Client: The target is the AIDA repeat-containing protein from Escherichia coli, and the binder is an 89-residue minibinder.
Target: MLLENGGALLVRNGHQATNTTINSGGRQRVFSGGSATSTIINSSGEQEVSSGGSVTDTIINSGGRQRVSSGGSAIKTTIADGGRLQVDAGGSASQV
Starting binder, our first baseline: DEMKEFVKEEFKEYISKVPEDDKELKKKLKEAEKEVLKLVEKEIEGKLYRIIVNSKKGPIFIYFMIQKNGNLALSIGPTPKPQNGFSNQ

Modelled complex:
């Protein structure tokens, strides 16, 4: 799925998203036992994971942003030059 | 509930980009937010909704769907069609 230009996706309640691409103005939010795998975050795209959500194999390209907030988990994030990973209190990121 | 919070955050993000002196547009977007919240509460999966908000710079399209996989897709912007893959989930 492609997210851009004000498009957003909420993944929760044990539901899953795979192979999401997030471009400028797109956002993916992974909460409450939701999971996302193989997300690509391009310039001005955002992924947020919190509240018991998990994300795996995220690639953050230049200008992209992953945010791991309270209760969120990110595993195996790849950060290219100019990519940004932000981990807030209560968030967990590993294998970065 | 997380669907309601997600909708509110997406509208908050878009409204933050509206010029501070365009109170009419901000009001229309708040009214559209309330309508989206009402429709999401019905929890109807696989139905694509469209709301159009007129602005000085042209129409703003709001598309949303509770996808068959249970995810909630929402878009707010000038694009007159939904994001690629909205309906295919």
């Amino acid at each position: 799925m492609l997210l851009e230009n004000g498009g957003a996706l909420l993944v929760r309640n044990g539901h899953q998203a795979t192979n999401t691409t997030i471009n400028s103005g797109g956002r993916q939010r992974v909460f409450s036992g939701g999971s996302a795998t193989s997300t690509i975050i391009n310039s001005s795209g955002e992924q947020e994971v919190s509240s018991g959500g998990s994300v795996t194999d995220t690639i953050i390209n230049s200008g992209g942003r992953q945010r791991v907030s309270s209760g969120g988990s990110a595993i195996k994030t790849t950060i290219a030059d100019g990519g940004r990973l932000q981990v807030d209190a209560g968030g967990s990121a590993s294998q970065v | 509930d997380e669907m309601k919070e997600f909708v509110k955050e997406e509208f908050k993000e878009y409204i933050s980009k509206v010029p501070e002196d365009d109170k009419e547009l901000k009001k229309k977007l708040k009214e559209a937010e309330k309508e989206v919240l009402k429709l999401v509460e019905k929890e109807i999966e696989g139905k694509l909704y469209r709301i159009i908000v007129n602005s000085k710079k042209g129409p703003i399209f709001i598309y949303f769907m509770i996808q068959k996989n249970g995810n909630l897709a929402l878009s707010i912007g000038p694009t007159p069609k939904p994001q690629n893959g909205f309906s295919n989930q």
The structures and the effects on binding discussed here all come from computation, and none has been measured in an experiment. Round one makes two edits, M3->L in helix 1 and N84->M in a loop. What do the old residues do?

Consultant: Binder M3 rests against the target's L10 and R12, while N84 only grazes the target's M1 and L2. Predicted affinity decreases sharply, so the baseline stays. L3 keeps R12 but loses L10, binder L72 also lets go of L10, and M84 finds no steady partner. Leucine is shorter than methionine, which may explain the lost reach at position 3, though the two edits can't be separated.

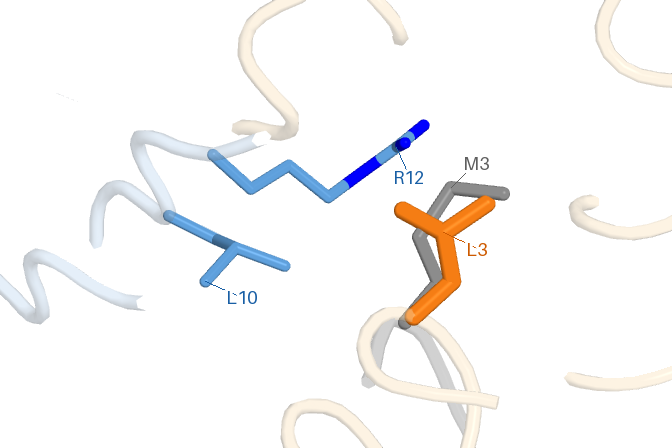
Close-up of M3->L, with the old side chain gray, the new one orange and the target's L10 and R12 blue. Dashes in these pictures mark polar contacts in a single prediction; a bond that most other predictions lack is treated as absent in the text.

Client: Round two takes that same baseline and makes Q67->N in strand 2 and G70->N in strand 3. What is at stake?

Consultant: Q67 has slight contact with the target's M1 and L9. G70 matters through its backbone, which hydrogen-bonds to the target's H15. The pair is predicted to impair binding severely, and the baseline is unchanged. N70 now lies against H15 without that backbone bond. Binder E2 loses the target's F31, and L72 loses L10. New backbone bonds from the binder's N84, G85 and S87 to the target's N5, E4 and L2 don't make up for it. A side chain where glycine had none may crowd this spot.

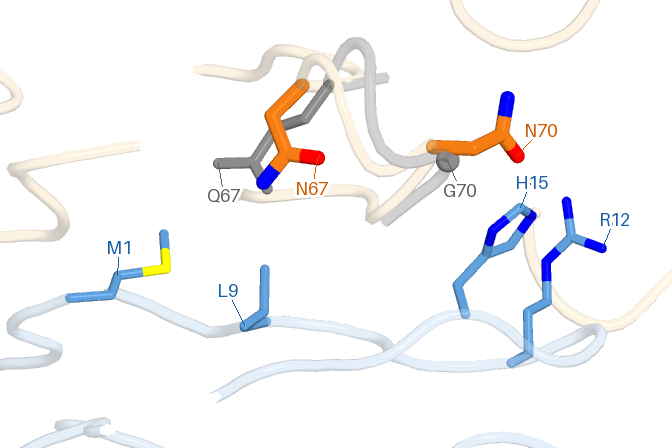
Close-up of G70->N and Q67->N, with the target's M1, L9, R12 and H15.

Client: Round three repeats G70->N and adds E2->K in helix 1. What does E2 do in the baseline?

Consultant: It sits against the target's F31 and S32 and hydrogen-bonds to S32, while G70 holds H15 through its backbone. The predicted effect is strongly negative, and the edits are dropped. The model can't place this variant reliably, so there are no new contacts to read. Lysine does reverse the charge at position 2, close to the target's R12, and like charges repel. That may contribute, but G70->N changes too.

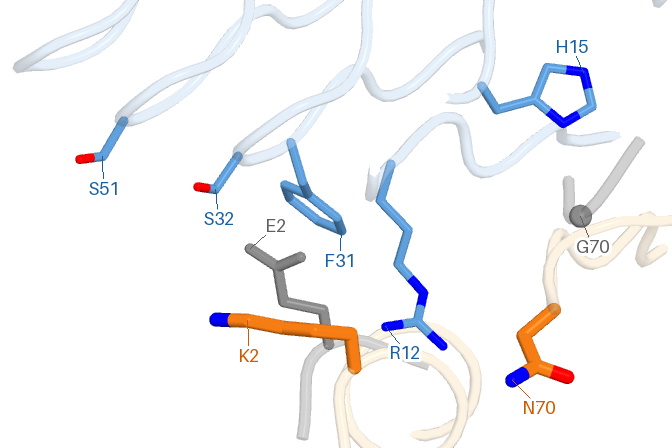
Close-up of E2->K and G70->N, with the target's R12, H15, F31, S32 and S51.

Client: In round four the edits are E13->W in helix 1 and Q83->V in a loop. Which contacts are they replacing?

Consultant: Both are polar. E13 forms a salt bridge with the target's R27, and the Q83 side chain hydrogen-bonds to the backbone of the target's E4. Binding is predicted to suffer badly, so the baseline holds. W13 lies against R27 without a salt bridge, and V83 has only a faint contact with E4. The G70 backbone switches from the target's H15 to R12, and N71 gains a bond to R12's backbone. Valine's side chain can't hydrogen-bond, a likely part of the loss.

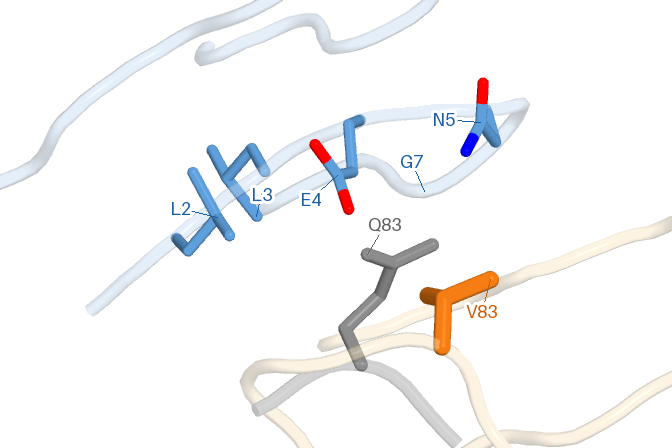
Close-up of Q83->V, with the target's L2, L3, E4, N5 and G7.

Client: Round five edits N71->Q in strand 3 and T79->L in a loop. Do both residues meet the target?

Consultant: Only N71 does. It lies against the target's L9 and V11, and its side chain hydrogen-bonds to the backbone of Q16. T79 has no steady contact. Predicted affinity falls steeply, and the baseline remains. No trustworthy placement emerges for the variant. Glutamine keeps the amide of asparagine but is longer, so it may not fit the same space. That is an inference, since T79->L came along.

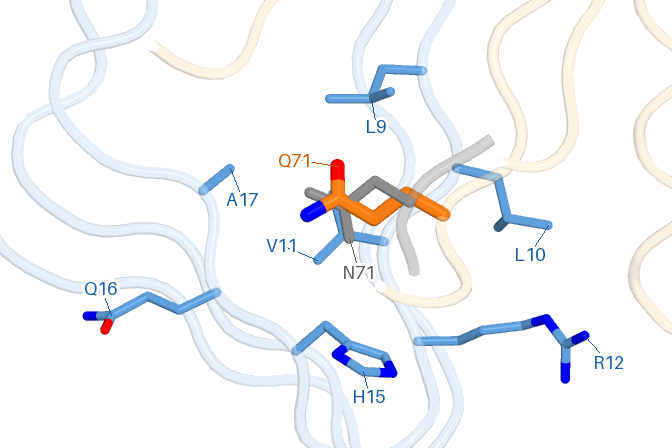
Close-up of N71->Q, with the target's L9, L10, V11, R12, H15, Q16 and A17.

Client: Round six keeps N71->Q but pairs it with E10->Q in helix 1. What does E10 contribute?

Consultant: It touches the target's A8 and forms salt bridges with both R27 and R29. N71 has the role just described, beside L9 and V11 and bonded to Q16's backbone. Again the predicted effect is heavily negative, with no carry-over. The new contacts are unresolved. Glutamine has no charge to offer two arginines, a plausible cost, but this round can't divide the blame.

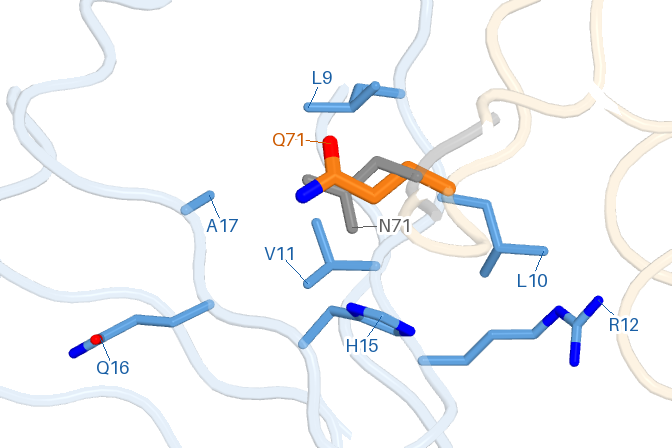
Close-up of N71->Q, here made alongside E10->Q, with the target's L9, L10, V11, R12, H15, Q16 and A17.

Client: Round seven tries E10->Q with a different partner, N69->H in a loop. What does N69 touch?

Consultant: Very little, just the edges of the target's H15 and Q16, while E10 holds A8, R27 and R29. The combination is predicted to weaken binding greatly, so the baseline stands. This time the contacts are readable. Q10 still touches A8, but both salt bridges are gone. H69 gains a backbone hydrogen bond to H15, and binder Q89 settles on the target's M1. The lost charge pairing is the likeliest reason, though not an isolated one.

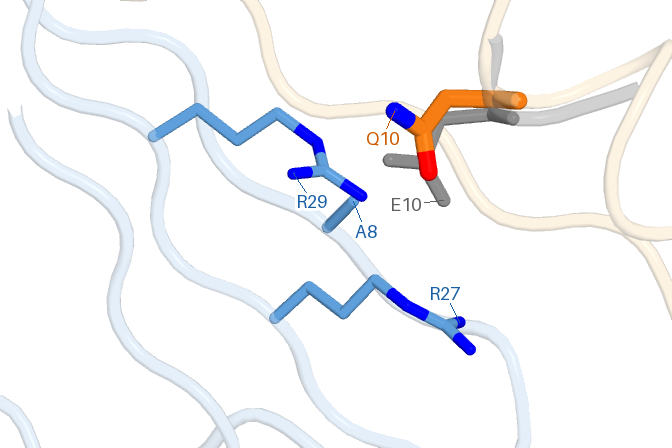
Close-up of E10->Q, with the target's A8, R27 and R29.

Client: Round eight has four edits: F6->I in helix 1, S75->T in strand 3, and T79->N and Q83->L in loops. Which of the old residues are engaged?

Consultant: F6 is the busiest, lying across the target's A8, L9, L10 and R29. Q83 bonds to E4's backbone, S75 skims G6 and G7, and T79 has no steady contact. Predicted affinity drops a long way, and none of the four is kept. The variant's pose is too uncertain to interpret. Isoleucine is smaller than phenylalanine and has no aromatic ring, so it may cover less of that patch.

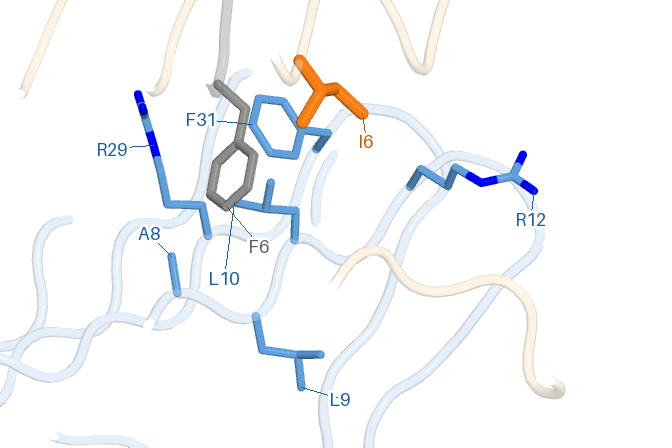
Close-up of F6->I, with the target's A8, L9, L10, R12, R29 and F31.

Client: Round nine also has four: N71->D, L72->F and L74->F in strand 3, plus Q83->L in the loop. What do the leucines do?

Consultant: Each pairs with the target backbone to backbone, L72 with L10 and L74 with A8, and L72's side chain also rests on L10. N71 and Q83 make the contacts already described, to L9, V11 and Q16 and to E4. The group is predicted to be very harmful, and the baseline survives. No dependable contacts replace the old ones. Leucine at 83, like valine, can't hydrogen-bond through its side chain, but it is one change among four.

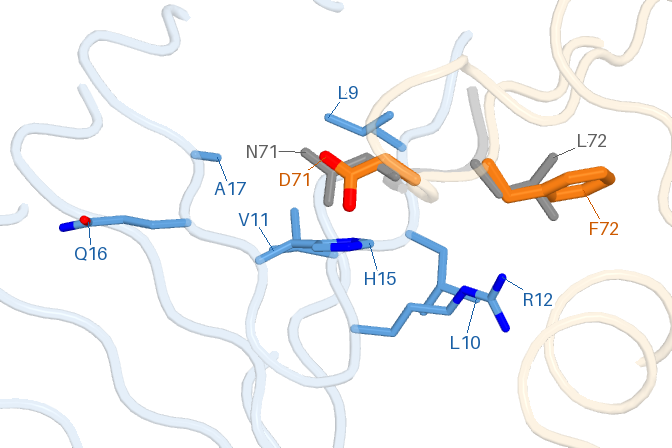
Close-up of N71->D and L72->F, with the target's L9, L10, V11, R12, H15, Q16 and A17.

Client: Round ten edits E2->R in helix 1, N69->T in a loop, L72->E in strand 3 and F86->L in a loop. What does F86 hold?

Consultant: It covers the target's M1. E2 holds F31 and S32, L72 pairs with L10, and N69 grazes H15 and Q16. Computed binding is much poorer, so nothing carries forward. The variant has no reliable pose. Arginine at position 2 puts a positive charge near the target's R12, which may repel it, but any of the four could be responsible.

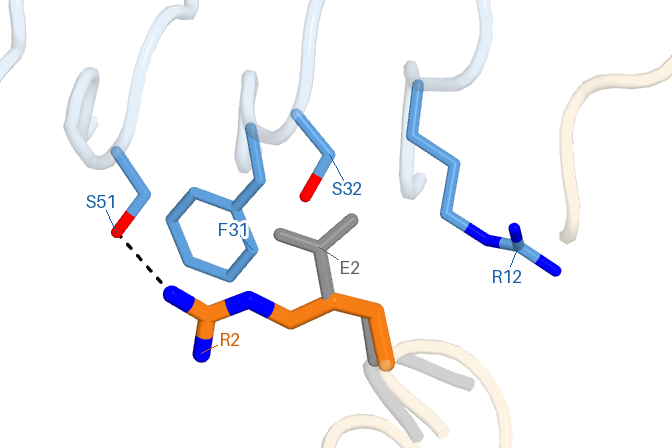
Close-up of E2->R, with the target's R12, F31, S32 and S51.

Client: Round eleven keeps E2->R and adds M3->D in helix 1, with N69->Q and G85->F in loops. What is there beforehand?

Consultant: E2 is on F31 and S32, M3 is on L10 and R12, N69 skims H15 and Q16, and G85 just reaches M1. The set is predicted to impair binding, plainly but less drastically than the earlier rounds, and the baseline stays. There are real gains. D3 forms a salt bridge with the target's R12, F85 covers L3 and G7, and Q69's backbone bonds to H15. Elsewhere, binder E9 pairs with R29, and G70's backbone reaches R12. R2 keeps F31 but trades S32 for S51. Aspartate is short and may lose M3's hold on L10. The contacts don't fully explain the net loss.

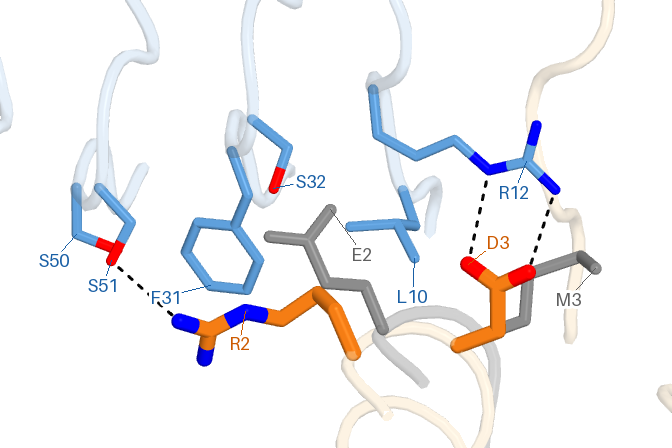
Close-up of E2->R and M3->D, with the target's L10, R12, F31, S32, S50 and S51.

Client: Round twelve makes L74->R and I76->V, both in strand 3. What does I76 do?

Consultant: Its backbone pairs with the backbone of the target's G6, as L74's does with A8. The predicted effect is severely negative, and the baseline is untouched. The model gives no firm placement. Valine is a mild swap for isoleucine, while arginine is larger than leucine and charged, so position 74 looks the more suspect. That stays a guess.

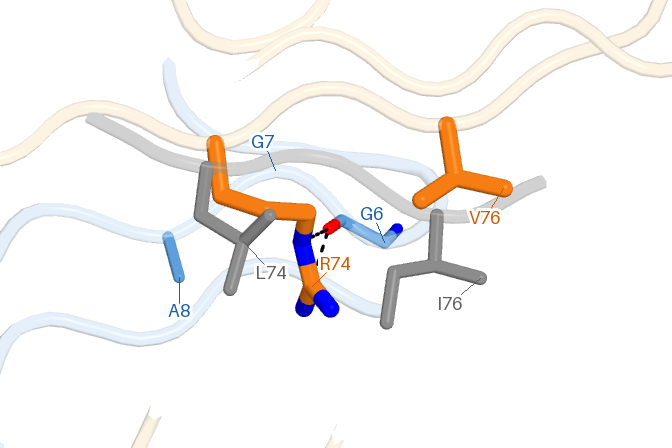
Close-up of L74->R and I76->V, with the target's G6, G7 and A8.

Client: Round thirteen edits M3->Q in helix 1, with L72->K, A73->Y and S75->N in strand 3. What are the old contacts?

Consultant: M3 rests on L10 and R12, and L72 pairs with L10 and lies on it. A73 brushes M1, A8 and L9, and S75 brushes G6 and G7. Predicted affinity increases, and all four edits enter the baseline. Q3 keeps both of M3's partners, and K72 keeps the pairing and contact with L10. Y73 now covers the target's M1, L3 and G7, and N75 sits more firmly on G6 and G7. Binder E2 adds a salt bridge with R12, and Q67 reaches M1. Tyrosine's large aromatic side chain probably helps, but the edits aren't tested singly.

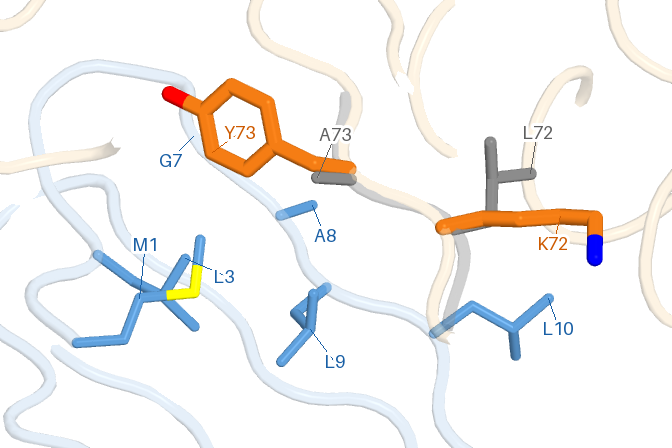
Close-up of A73->Y and L72->K, with the target's M1, L3, G7, A8, L9 and L10.

Client: On that new baseline, round fourteen makes E13->Q in helix 1 and N75->S in strand 3, which restores the starting residue at 75. What are they doing now?

Consultant: In this baseline E13 has only slight contact with the target's R27, while N75 lies on G6 and G7. The pair is predicted to improve binding, so both edits are carried forward. Q13 hydrogen-bonds to R27, and S75 has light contact with N5, G6 and G7. Glutamine's polar side chain suits that bond, a possible reason for the gain. The lighter contact at 75 evidently doesn't cancel it.

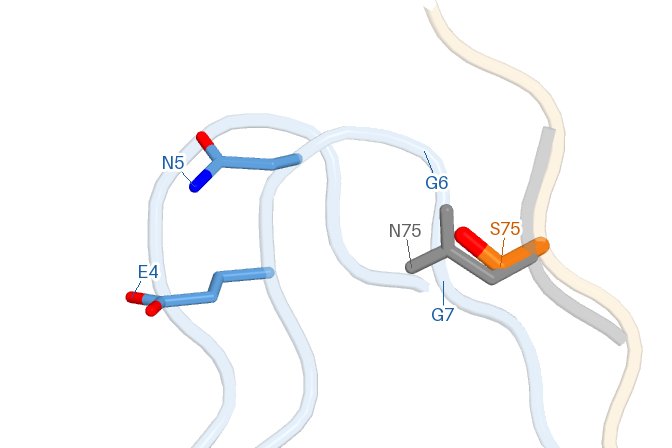
Close-up of N75->S, with the target's E4, N5, G6 and G7.

Client: From the updated baseline, round fifteen edits E2->Q and E10->V in helix 1, Q67->L in strand 2 and Q89->W in a loop. What do these residues hold?

Consultant: E2 now has a salt bridge with R12, contact with F31 and S32, and hydrogen bonds to S32's side chain and backbone. E10 holds A8, R27 and R29, Q89 lies on M1, and Q67 skims M1 and L9. Binding is predicted to collapse, and the baseline stands. The new arrangement can't be read with confidence. Two negative charges facing arginines disappear together, a likely but unproven cause.

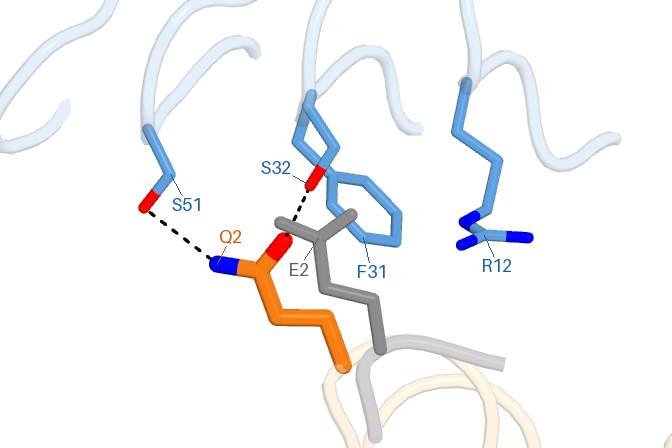
Close-up of E2->Q, with the target's R12, F31, S32 and S51.

Client: Round sixteen returns to strand 3 with L74->F and I76->Q. Are the old roles the same?

Consultant: Yes, L74 still pairs with A8 and I76 with G6, backbone to backbone. Predicted affinity decreases heavily, and the edits are discarded. The variant's own contacts stay unclear. Phenylalanine is bulkier than leucine and may disturb the strand here, but I76->Q is an equally open suspect.

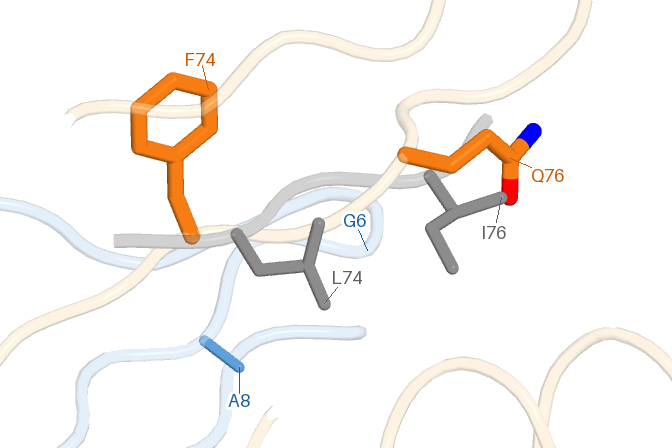
L74->F and I76->Q laid onto the earlier design's pose, with the target's G6 and A8.

Client: Round seventeen makes E2->M in helix 1 and N71->D in strand 3. What could change?

Consultant: E2 has its salt bridge with R12 and its hold on F31 and S32, while N71 has L9, V11 and the backbone of Q16. The predicted effect is very negative, and the baseline stays. No reliable contacts appear. Methionine is uncharged, so it can't keep the salt bridge with R12, though N71->D may matter as much.

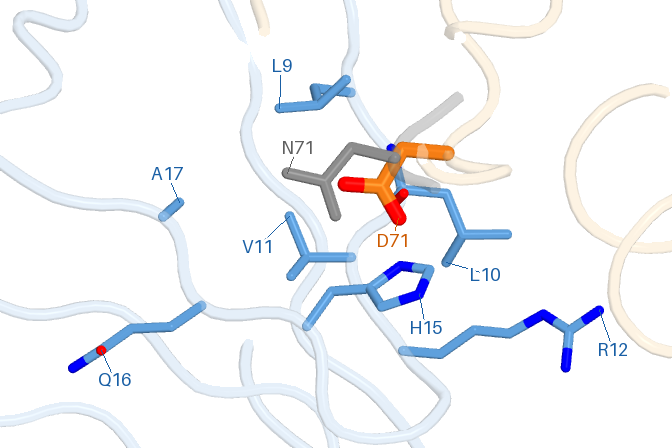
Close-up of N71->D, with the target's L9, L10, V11, R12, H15, Q16 and A17.

Client: Which design is best overall?

Consultant: The baseline set in round fourteen, predicted to bind better than the start. It differs by M3->Q, E13->Q, L72->K and A73->Y.
Best design: DEQKEFVKEEFKQYISKVPEDDKELKKKLKEAEKEVLKLVEKEIEGKLYRIIVNSKKGPIFIYFMIQKNGNKYLSIGPTPKPQNGFSNQ

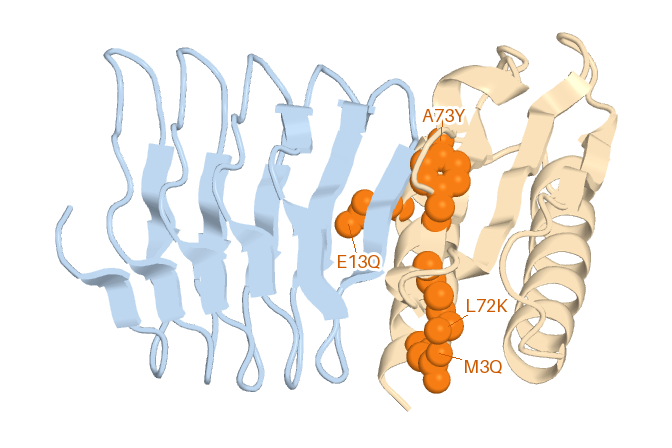
The whole final complex, with the target pale blue, the binder pale orange and the side chains that differ from the start shown as orange spheres.

Client: So what does this target want from a binder?

Consultant: The predictions favor a helix that meets the target's arginines with negative or polar side chains. Glutamate at 2 faces R12, F31 and S32, and glutamate at 10 faces R27 and R29. Every replacement tried at either position sits in a losing set. At 13, glutamine is in a winning pair and tryptophan in a losing one. Position 3 seems to want a long side chain over L10 and R12. Glutamine does well there, while leucine and aspartate appear in losing sets. Phenylalanine at 6 covers A8, L9 and L10, and its one replacement, isoleucine, is in a losing set.

Strand 3 carries the rest, pairing with the target's edge through its backbone. The predictions favor keeping glycine at 70, asparagine at 71, leucine at 74 and isoleucine at 76. Lysine works at 72, where phenylalanine and glutamate appear only in losing sets, and a large aromatic at 73 suits L3 and G7. In the loop, glutamine at 83 looks safer than valine or leucine.

What to avoid, then, is positive charge at 2, lost charge at 10, a side chain at 70 and bulk at 74. Because the edits always came in groups, each of these is a lean, not a proven single effect.